# Editing a minibinder against a Jiangellaceae transcriptional repressor

An arginine projects from a helix near the start of the target, a transcriptional repressor from Jiangellaceae. It offers a binder two kinds of surface: a charged tip and a long hydrocarbon stem. Alanines and leucines lie nearby, with further charged residues around them.

Target sequence: MTETTSRLRSTRQSAAVLRLLDEVDGFHSAQEFHAMLRERGMSVGLATVYRIMQRLVDAGEVSVVHGRGQESLYRRCGRERHYHLVCRLCHRAVEVDDAALDAWAATLAREHDFVEVDPTLEVLGLCRRCVAKEER

Starting binder: DILLEMYRLLHRMRRHSGHGSRKFRRFRRRLRRLFFRVLDAFEKGNKERTKRAAKRFYRYAKRHHKHFKGHGVKKLIKLLKEFIEEYLN

Predicted structure:
Amino acid sequence: MTETTSRLRSTRQSAAVLRLLDEVDGFHSAQEFHAMLRERGMSVGLATVYRIMQRLVDAGEVSVVHGRGQESLYRRCGRERHYHLVCRLCHRAVEVDDAALDAWAATLAREHDFVEVDPTLEVLGLCRRCVAKEER
Amino acid sequence: DILLEMYRLLHRMRRHSGHGSRKFRRFRRRLRRLFFRVLDAFEKGNKERTKRAAKRFYRYAKRHHKHFKGHGVKKLIKLLKEFIEEYLN
């Protein structure tokens, strides 16, 4: 196998994953993304899905959360409002739309002479249902 | 990977807090749609359709880039040219 052929396949696989991320909402495992790709007739391995998702996480374009089984769940980062409350165990996610958070970020930017500020916030915790289950 | 970096640039173009004009929002939205048409054709292995989609993306971005300096459009065009050279020629 040549380096050029491997690079073409890798880049084509990236295109497939990126297209899927644009179409799907919510948190999903790499296994779930892999299954969706297979349903669409795409030949992308599970390891490749993991690799691409990790690269996107490192670039700040995908959010990841981890459950108790250490399963990673991925979601494309939001467009304008990036504030979420997320349960670590059941993955229940609540989008928070709060002008006060926007104002706070804008105030900080002005105080420190920053421009082009793009605030994001993810608050990880346990929902009440999961806390009750843990206390047993 | 060229496509991952292009995706990153497109996503971050609108991350300016409160500074986008209506004209810039329409421009970014159309750029994004053109990019995803390139991705769709490329992932399916259709080289000719990918070439056509890439050329439409390039022409649109180049036609309008002077109106949106400082938003990474120039780098996006450079990456698109590299993609075309590497994978479509």
């Amino acid at each position: 196998m040549t380096e050029t052929t491997s690079r073409l396949r890798s880049t084509r696989q990236s295109a497939a994953v990126l297209r899927l991320l644009d179409e799907v909402d919510g948190f999903h495992s790499a296994q779930e993304f892999h299954a969706m790709l297979r349903e669409r007739g795409m030949s992308v391995g599970l390891a490749t899905v993991y690799r691409i998702m990790q690269r996107l996480v490192d670039a700040g374009e995908v959010s990841v959360v981890h459950g108790r089984g250490q399963e990673s769940l991925y979601r494309r980062c939001g467009r304008e409002r990036h504030y979420h409350l997320v349960c670590r165990l059941c993955h229940r996610a609540v989008e928070v739309d709060d002008a006060a958070l926007d104002a706070w970020a804008a105030t900080l930017a002005r105080e420190h002479d920053f421009v082009e500020v793009d605030p994001t916030l993810e608050v990880l915790g346990l929902c009440r249902r999961c806390v009750a289950k843990e206390e047993r | 990977d060229i496509l991952l970096e292009m995706y990153r640039l497109l996503h971050r173009m609108r991350r300016h807090s409160g500074h986008g004009s209506r004209k810039f929002r329409r421009f970014r939205r159309r750029l994004r749609r053109l990019f995803f048409r390139v991705l769709d054709a490329f992932e399916k292995g259709n080289k000719e359709r990918t070439k056509r989609a890439a050329k439409r993306f390039y022409r649109y971005a180049k036609r309008h880039h002077k109106h949106f300096k400082g938003h990474g459009v120039k780098k996006l065009i450079k990456l698109l040219k590299e993609f075309i050279e590497e994978y479509l020629n």

All structures and outcomes here come from computational prediction, and real binding may differ. Each mutant is built from, and compared with, the best design so far, called the template. Edits are always to the binder.

## 1. Y7K

Y7K, in binder helix 1, is strongly disfavored by the calculation. The template's tyrosine rests against target L18, L56 and E61, whereas the mutant cannot be placed reliably. Lysine might seem a good partner for the glutamate, but it probably covers the leucines poorly compared with an aromatic ring. The template keeps Y7.

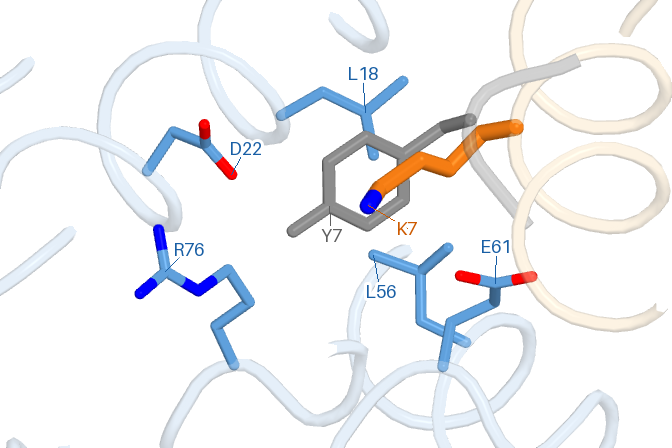
Y7K is shown with the old side chain in gray, the new one in orange, and target L18, D22, L56, E61 and R76 in blue. Only one of the repeated predictions is pictured each time, with dashes for its possible hydrogen bonds; some don't hold up in repeat predictions, and the text doesn't count them.

## 2. D1A, R14Y and F36I

With D1A, R14Y and F36I, the binder is predicted to bind much more weakly. In the template, D1 at the chain's start hydrogen-bonds to target S14, R14 in helix 1 grazes target E80, and F36 in helix 2 lies against target R19 and D22. The mutant has no dependable bound structure, so the loss cannot be assigned to any one edit. None is kept.

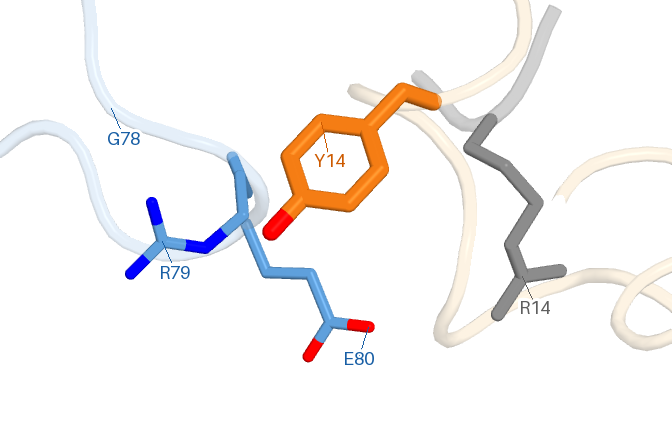
R14Y is shown near target G78, R79 and E80, with the mutant overlaid on the template's pose.

## 3. L4E, R8P and E43D

The combination of L4E, R8P and E43D is predicted to be severely damaging. In the template's helix 1, L4 touches target S14 and L18, and R8 touches target E61. Binder E43, in helix 2, meets target A16 and M42 and forms a salt bridge with target R19.

The mutant's placement is uncertain. Any edit could contribute: glutamate brings charge beside a leucine, proline disrupts helices, and aspartate shortens the reach toward the arginine. The template stands.

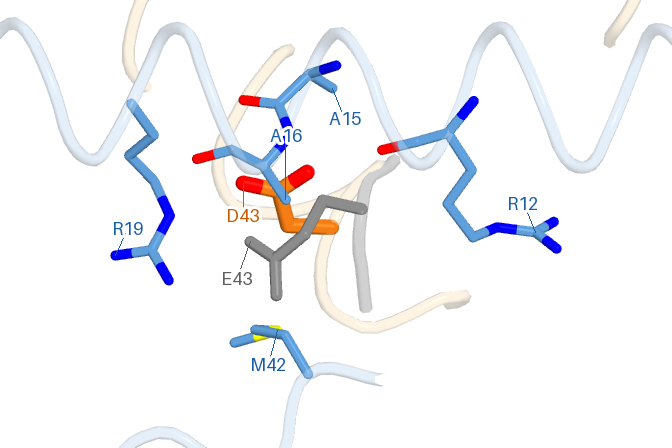
E43D is overlaid on the template's pose beside target R12, A15, A16, R19 and M42.

## 4. L4I

L4I is favored by the calculation. Where leucine contacts target S14 and L18, isoleucine leans against R55 and L56 on another target helix. The two side chains are equally large and both nonpolar, but isoleucine branches closer to the backbone, so the gain probably comes from shape. This mutant becomes the template.

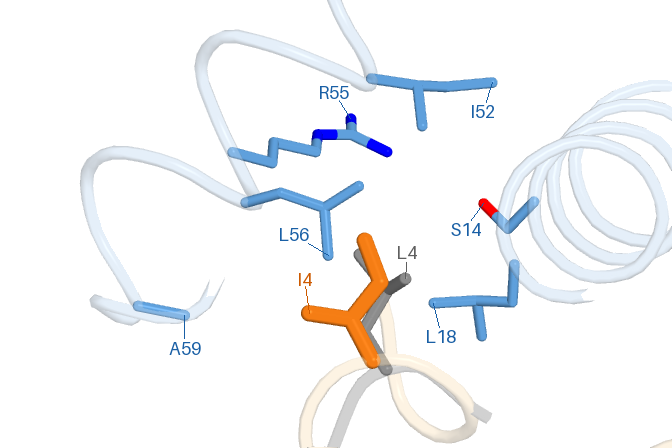
L4I is shown among target S14, L18, I52, R55, L56 and A59.

## 5. E43D

On its own, E43D gives a mutant predicted to bind far more weakly. Aspartate still touches target A16 and M42, but loses both the packing and the salt bridge that glutamate makes with target R19. Since the charge is unchanged, the likely problem is a side chain too short to lie along the arginine. The edit is dropped.

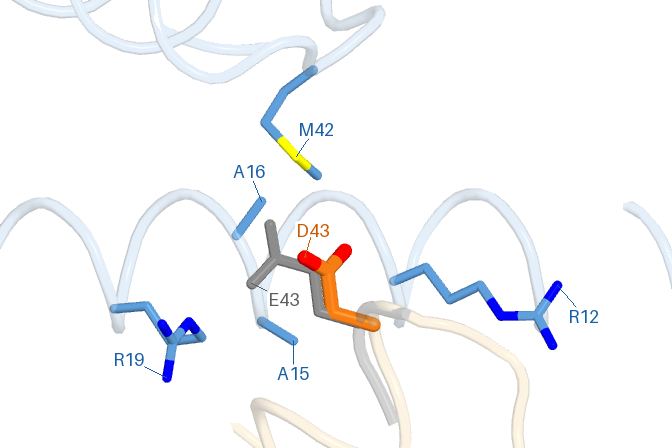
E43D is shown with target R12, A15, A16, R19 and M42.

## 6. R8K, F36Y and E86D

Together, R8K, F36Y and E86D are heavily disfavored by the calculation. The template sets R8 against target A59 and E61, and F36 against target R19 and D22, while its E86, in helix 4, pairs with target R7. No trustworthy complex emerges to show which change matters. Each edit stays within a chemical family, yet similarity does not make the set safe. The template is unchanged.

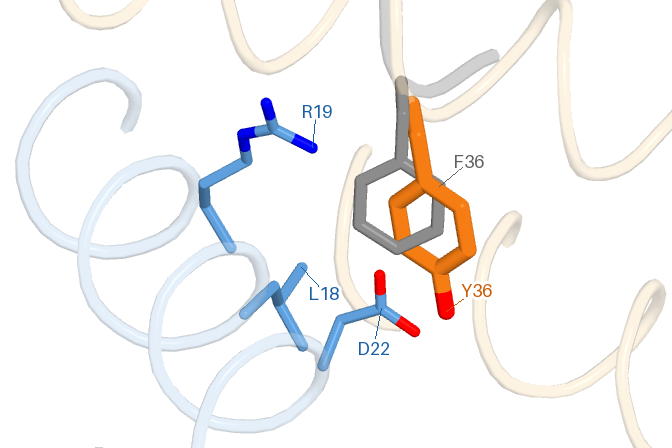
F36Y is shown beside target L18, R19 and D22.

## 7. R8I

R8I is predicted to be highly advantageous. Arginine lies against target A59 and E61, whereas isoleucine contacts target L56 and A59, a nonpolar pair that plausibly suits a compact hydrocarbon better.

Its neighbors adjust too. Binder I4 gives up target L56 and gains S14, L18 and I52. Target E61 loses its contact with binder Y7 and its hydrogen bond with binder H11, suggesting that better nonpolar packing outweighs these losses. R8I joins L4I in the template.

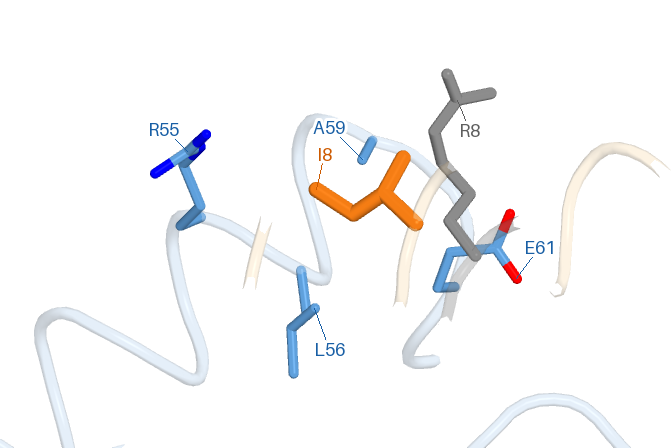
R8I is shown with target R55, L56, A59 and E61.

## 8. R12L, F36Q and F42Q

The mutant carrying R12L, F36Q and F42Q is predicted to bind much more weakly. Binder R12, in helix 1, only skims target A59 and E61. The helix 2 phenylalanines are more involved: F36 covers target R19 and D22, while F42 sits against target L8, T11 and R12, with a backbone hydrogen bond to that arginine.

Replacing both rings with polar amides is a plausible cause, although the mutant cannot be positioned with confidence and the edits are not separated. All are discarded.

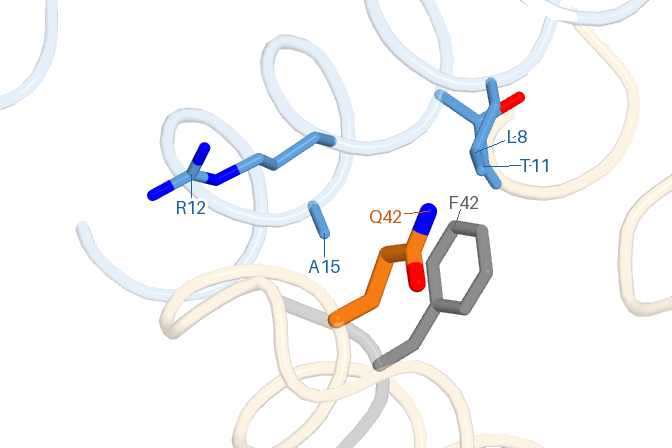
F42Q is shown near target L8, T11, R12 and A15.

## 9. H11R

H11R, in helix 1, is predicted to be tolerated, with no clear gain. Histidine simply touches target E61. Arginine adds a salt bridge there and a hydrogen bond to the backbone of target C77, but also presses against the like-charged target R76. Meanwhile binder I4 loses target L18. The gains and costs may cancel, and the template keeps H11.

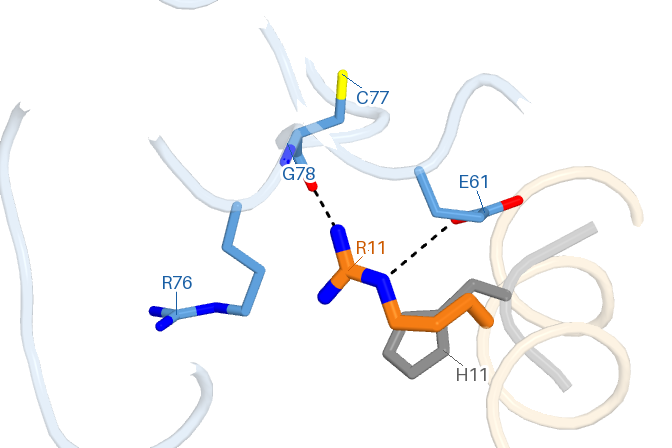
H11R is shown with target E61, R76, C77 and G78.

## 10. H11R, E43I and Y87F

Combining H11R, E43I and Y87F yields a mutant predicted to bind more tightly. Binder R11 repeats the contacts just described. At position 43, isoleucine gives up the salt bridge but still lies against target A16, R19 and M42, and adds A15. In helix 4, binder F87 loses the tyrosine's hydrogen bond to target T11, stays against L8 and T11, and adds R7.

Elsewhere, binder Y7 gains target L21. Target R19 loses packing from binder L39 and D40, but no longer has the positive binder K44 close by.

Because H11R alone is neutral, the benefit probably involves E43I, Y87F or both. Set beside E43D, the result suggests that covering target R19 matters more at position 43 than carrying a negative charge. All three edits enter the template.

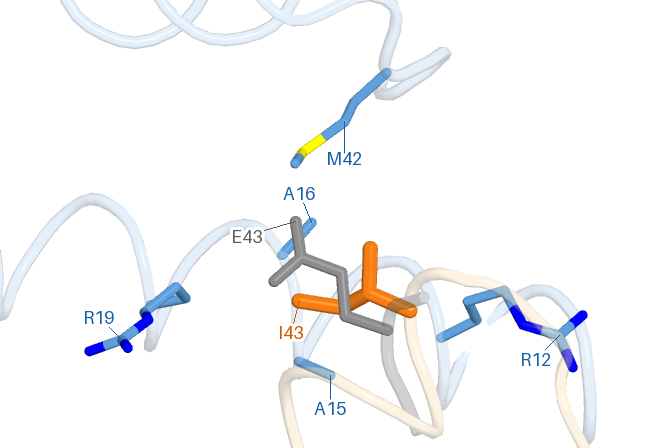
E43I is shown among target R12, A15, A16, R19 and M42.

## 11. H19F

H19F is neither favored nor disfavored by the calculation. This binder position lies in a loop, and neither side chain makes lasting contact with the target. Extra nonpolar surface presumably achieves little without a partner, and the edit is not kept.

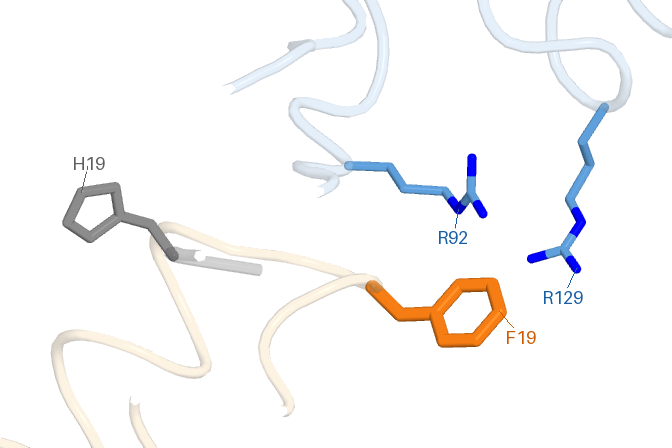
H19F is shown with target R92 and R129, with the template binder overlaid on the mutant's pose.

## 12. F36M, L39H and E86D

As a set, F36M, L39H and E86D are predicted to be very damaging. Methionine loses the ring's contact with target R19 and only brushes D22. In helix 2, binder L39 covers target A15 and L18; histidine instead touches A15 and R19 and hydrogen-bonds to the A15 backbone. Binder D86 preserves the salt bridge to target R7, while binder Y7 loses target L21.

Poorer packing along this target helix is the likeliest explanation, though no edit is tested alone. The template remains as it is.

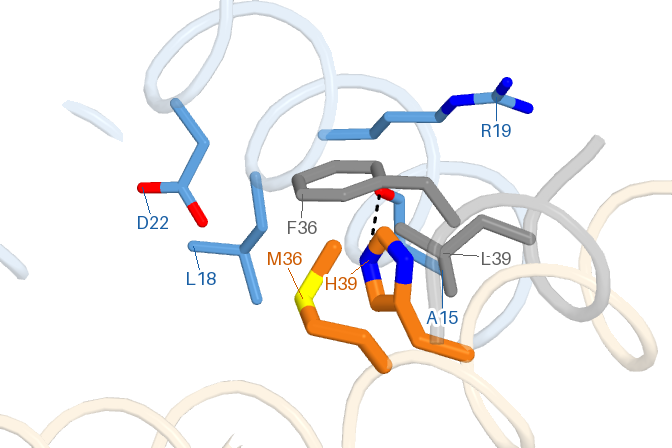
L39H and F36M are shown against target A15, L18, R19 and D22.

## 13. I4K

I4K is sharply disfavored by the calculation. In the current template, isoleucine touches target S14 and I52. Lysine retains only I52, and binder L39 loses target L18 as well. A flexible, charged chain seems a poor substitute for a branched hydrocarbon here, so I4 stays.

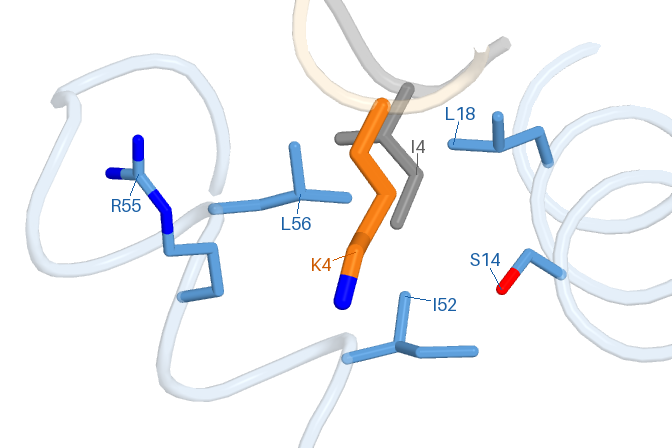
I4K is shown with target S14, L18, I52, R55 and L56.

## 14. R14K

The R14K mutant is predicted to bind about as tightly as the template. Arginine makes glancing contact with target G78 and E80, and lysine with G78 alone. Binder Y7 also loses target L21, apparently at little cost. Position 14 seems peripheral, and the template retains arginine.

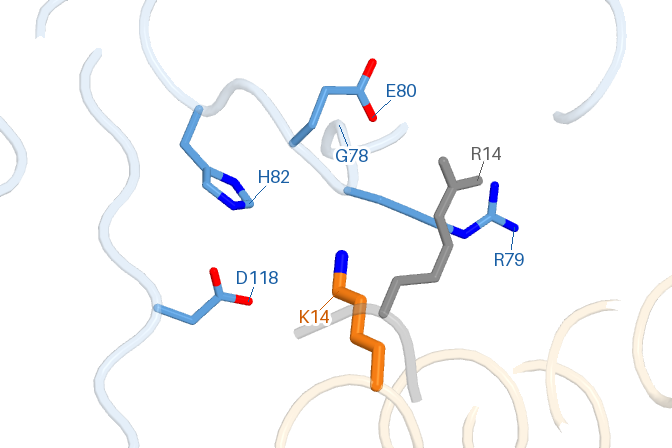
R14K is shown near target G78, R79, E80, H82 and D118.

## 15. E86Q

E86Q is predicted to be tolerated, making little difference. Glutamate's salt bridge with target R7 gives way to a faint contact from the neutral amide. The pair evidently adds little, perhaps because water competes for both charges. The edit is not carried forward.

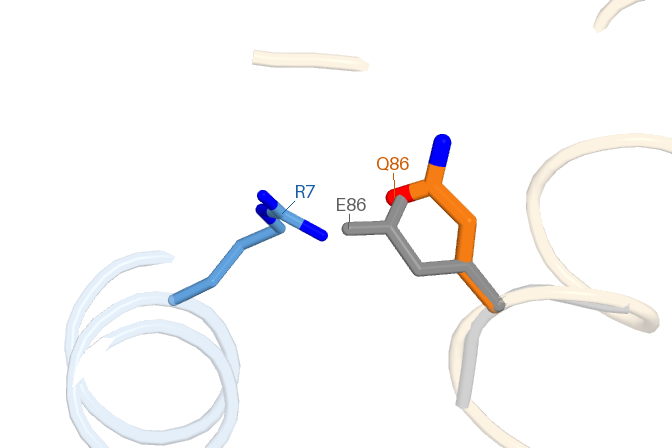
E86Q is shown beside target R7.

## 16. I43M

I43M leaves predicted binding essentially unchanged. Both side chains contact target A15, A16, R19 and M42. This fits the idea that the position needs enough hydrocarbon to cover that patch, with some freedom of shape. The template keeps isoleucine.

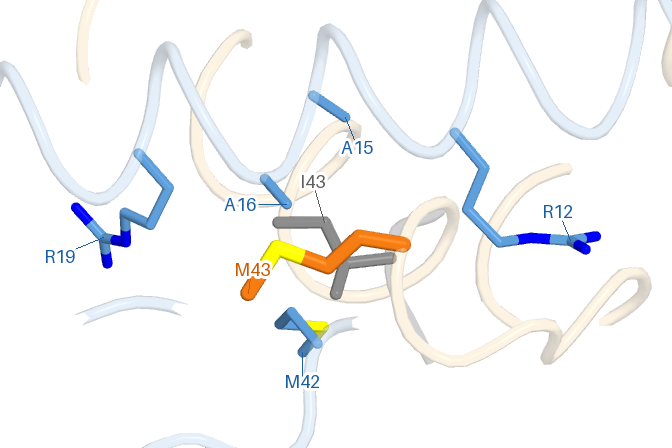
I43M is shown with target R12, A15, A16, R19 and M42.

## The resulting design

The best design overall is mutant 10, carrying L4I, R8I, H11R, E43I and Y87F. The calculation favors it greatly over the starting binder, and its interface is modelled with confidence.

Final sequence: DILIEMYILLRRMRRHSGHGSRKFRRFRRRLRRLFFRVLDAFIKGNKERTKRAAKRFYRYAKRHHKHFKGHGVKKLIKLLKEFIEEFLN

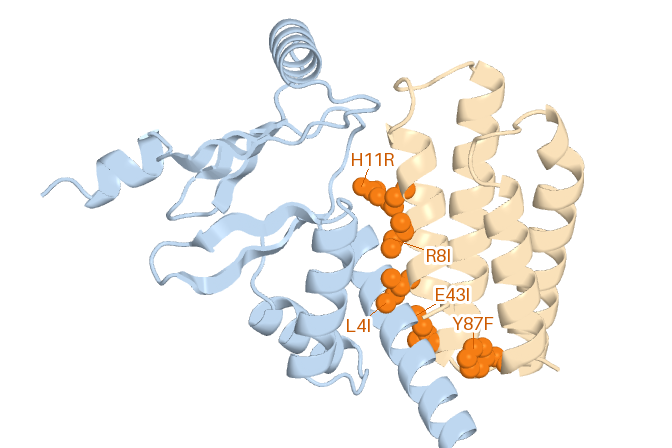
The whole final complex is shown with the target in pale blue, the binder in pale orange, and side chains that differ from the start as orange spheres.

## What this target wants from a binder

The predictions favor well-fitted nonpolar side chains against the target's helices. On binder helix 1, that means isoleucine at position 4, facing target S14 and I52, and at position 8, facing target L56 and A59. Between them, the ring of binder Y7 covers target L18, L21 and L56.

Binder F36, L39, F42 and F87 cover the target helix running from R7 to D22. The predictions favor aromatic or aliphatic residues here, though the evidence comes only from combined edits. Binder position 43 does best with a side chain that reaches target R19, and isoleucine and methionine serve about equally.

Salt bridges surround this core, including binder R11 and R15 with target E61, and binder D40 with target R19. Yet adding one at position 11 or removing one at position 86 changes little. The calculation argues against lysine at binder positions 4 and 7, against the short aspartate at 43, and, less directly, against exchanging the nonpolar side chains of helix 2 for polar ones.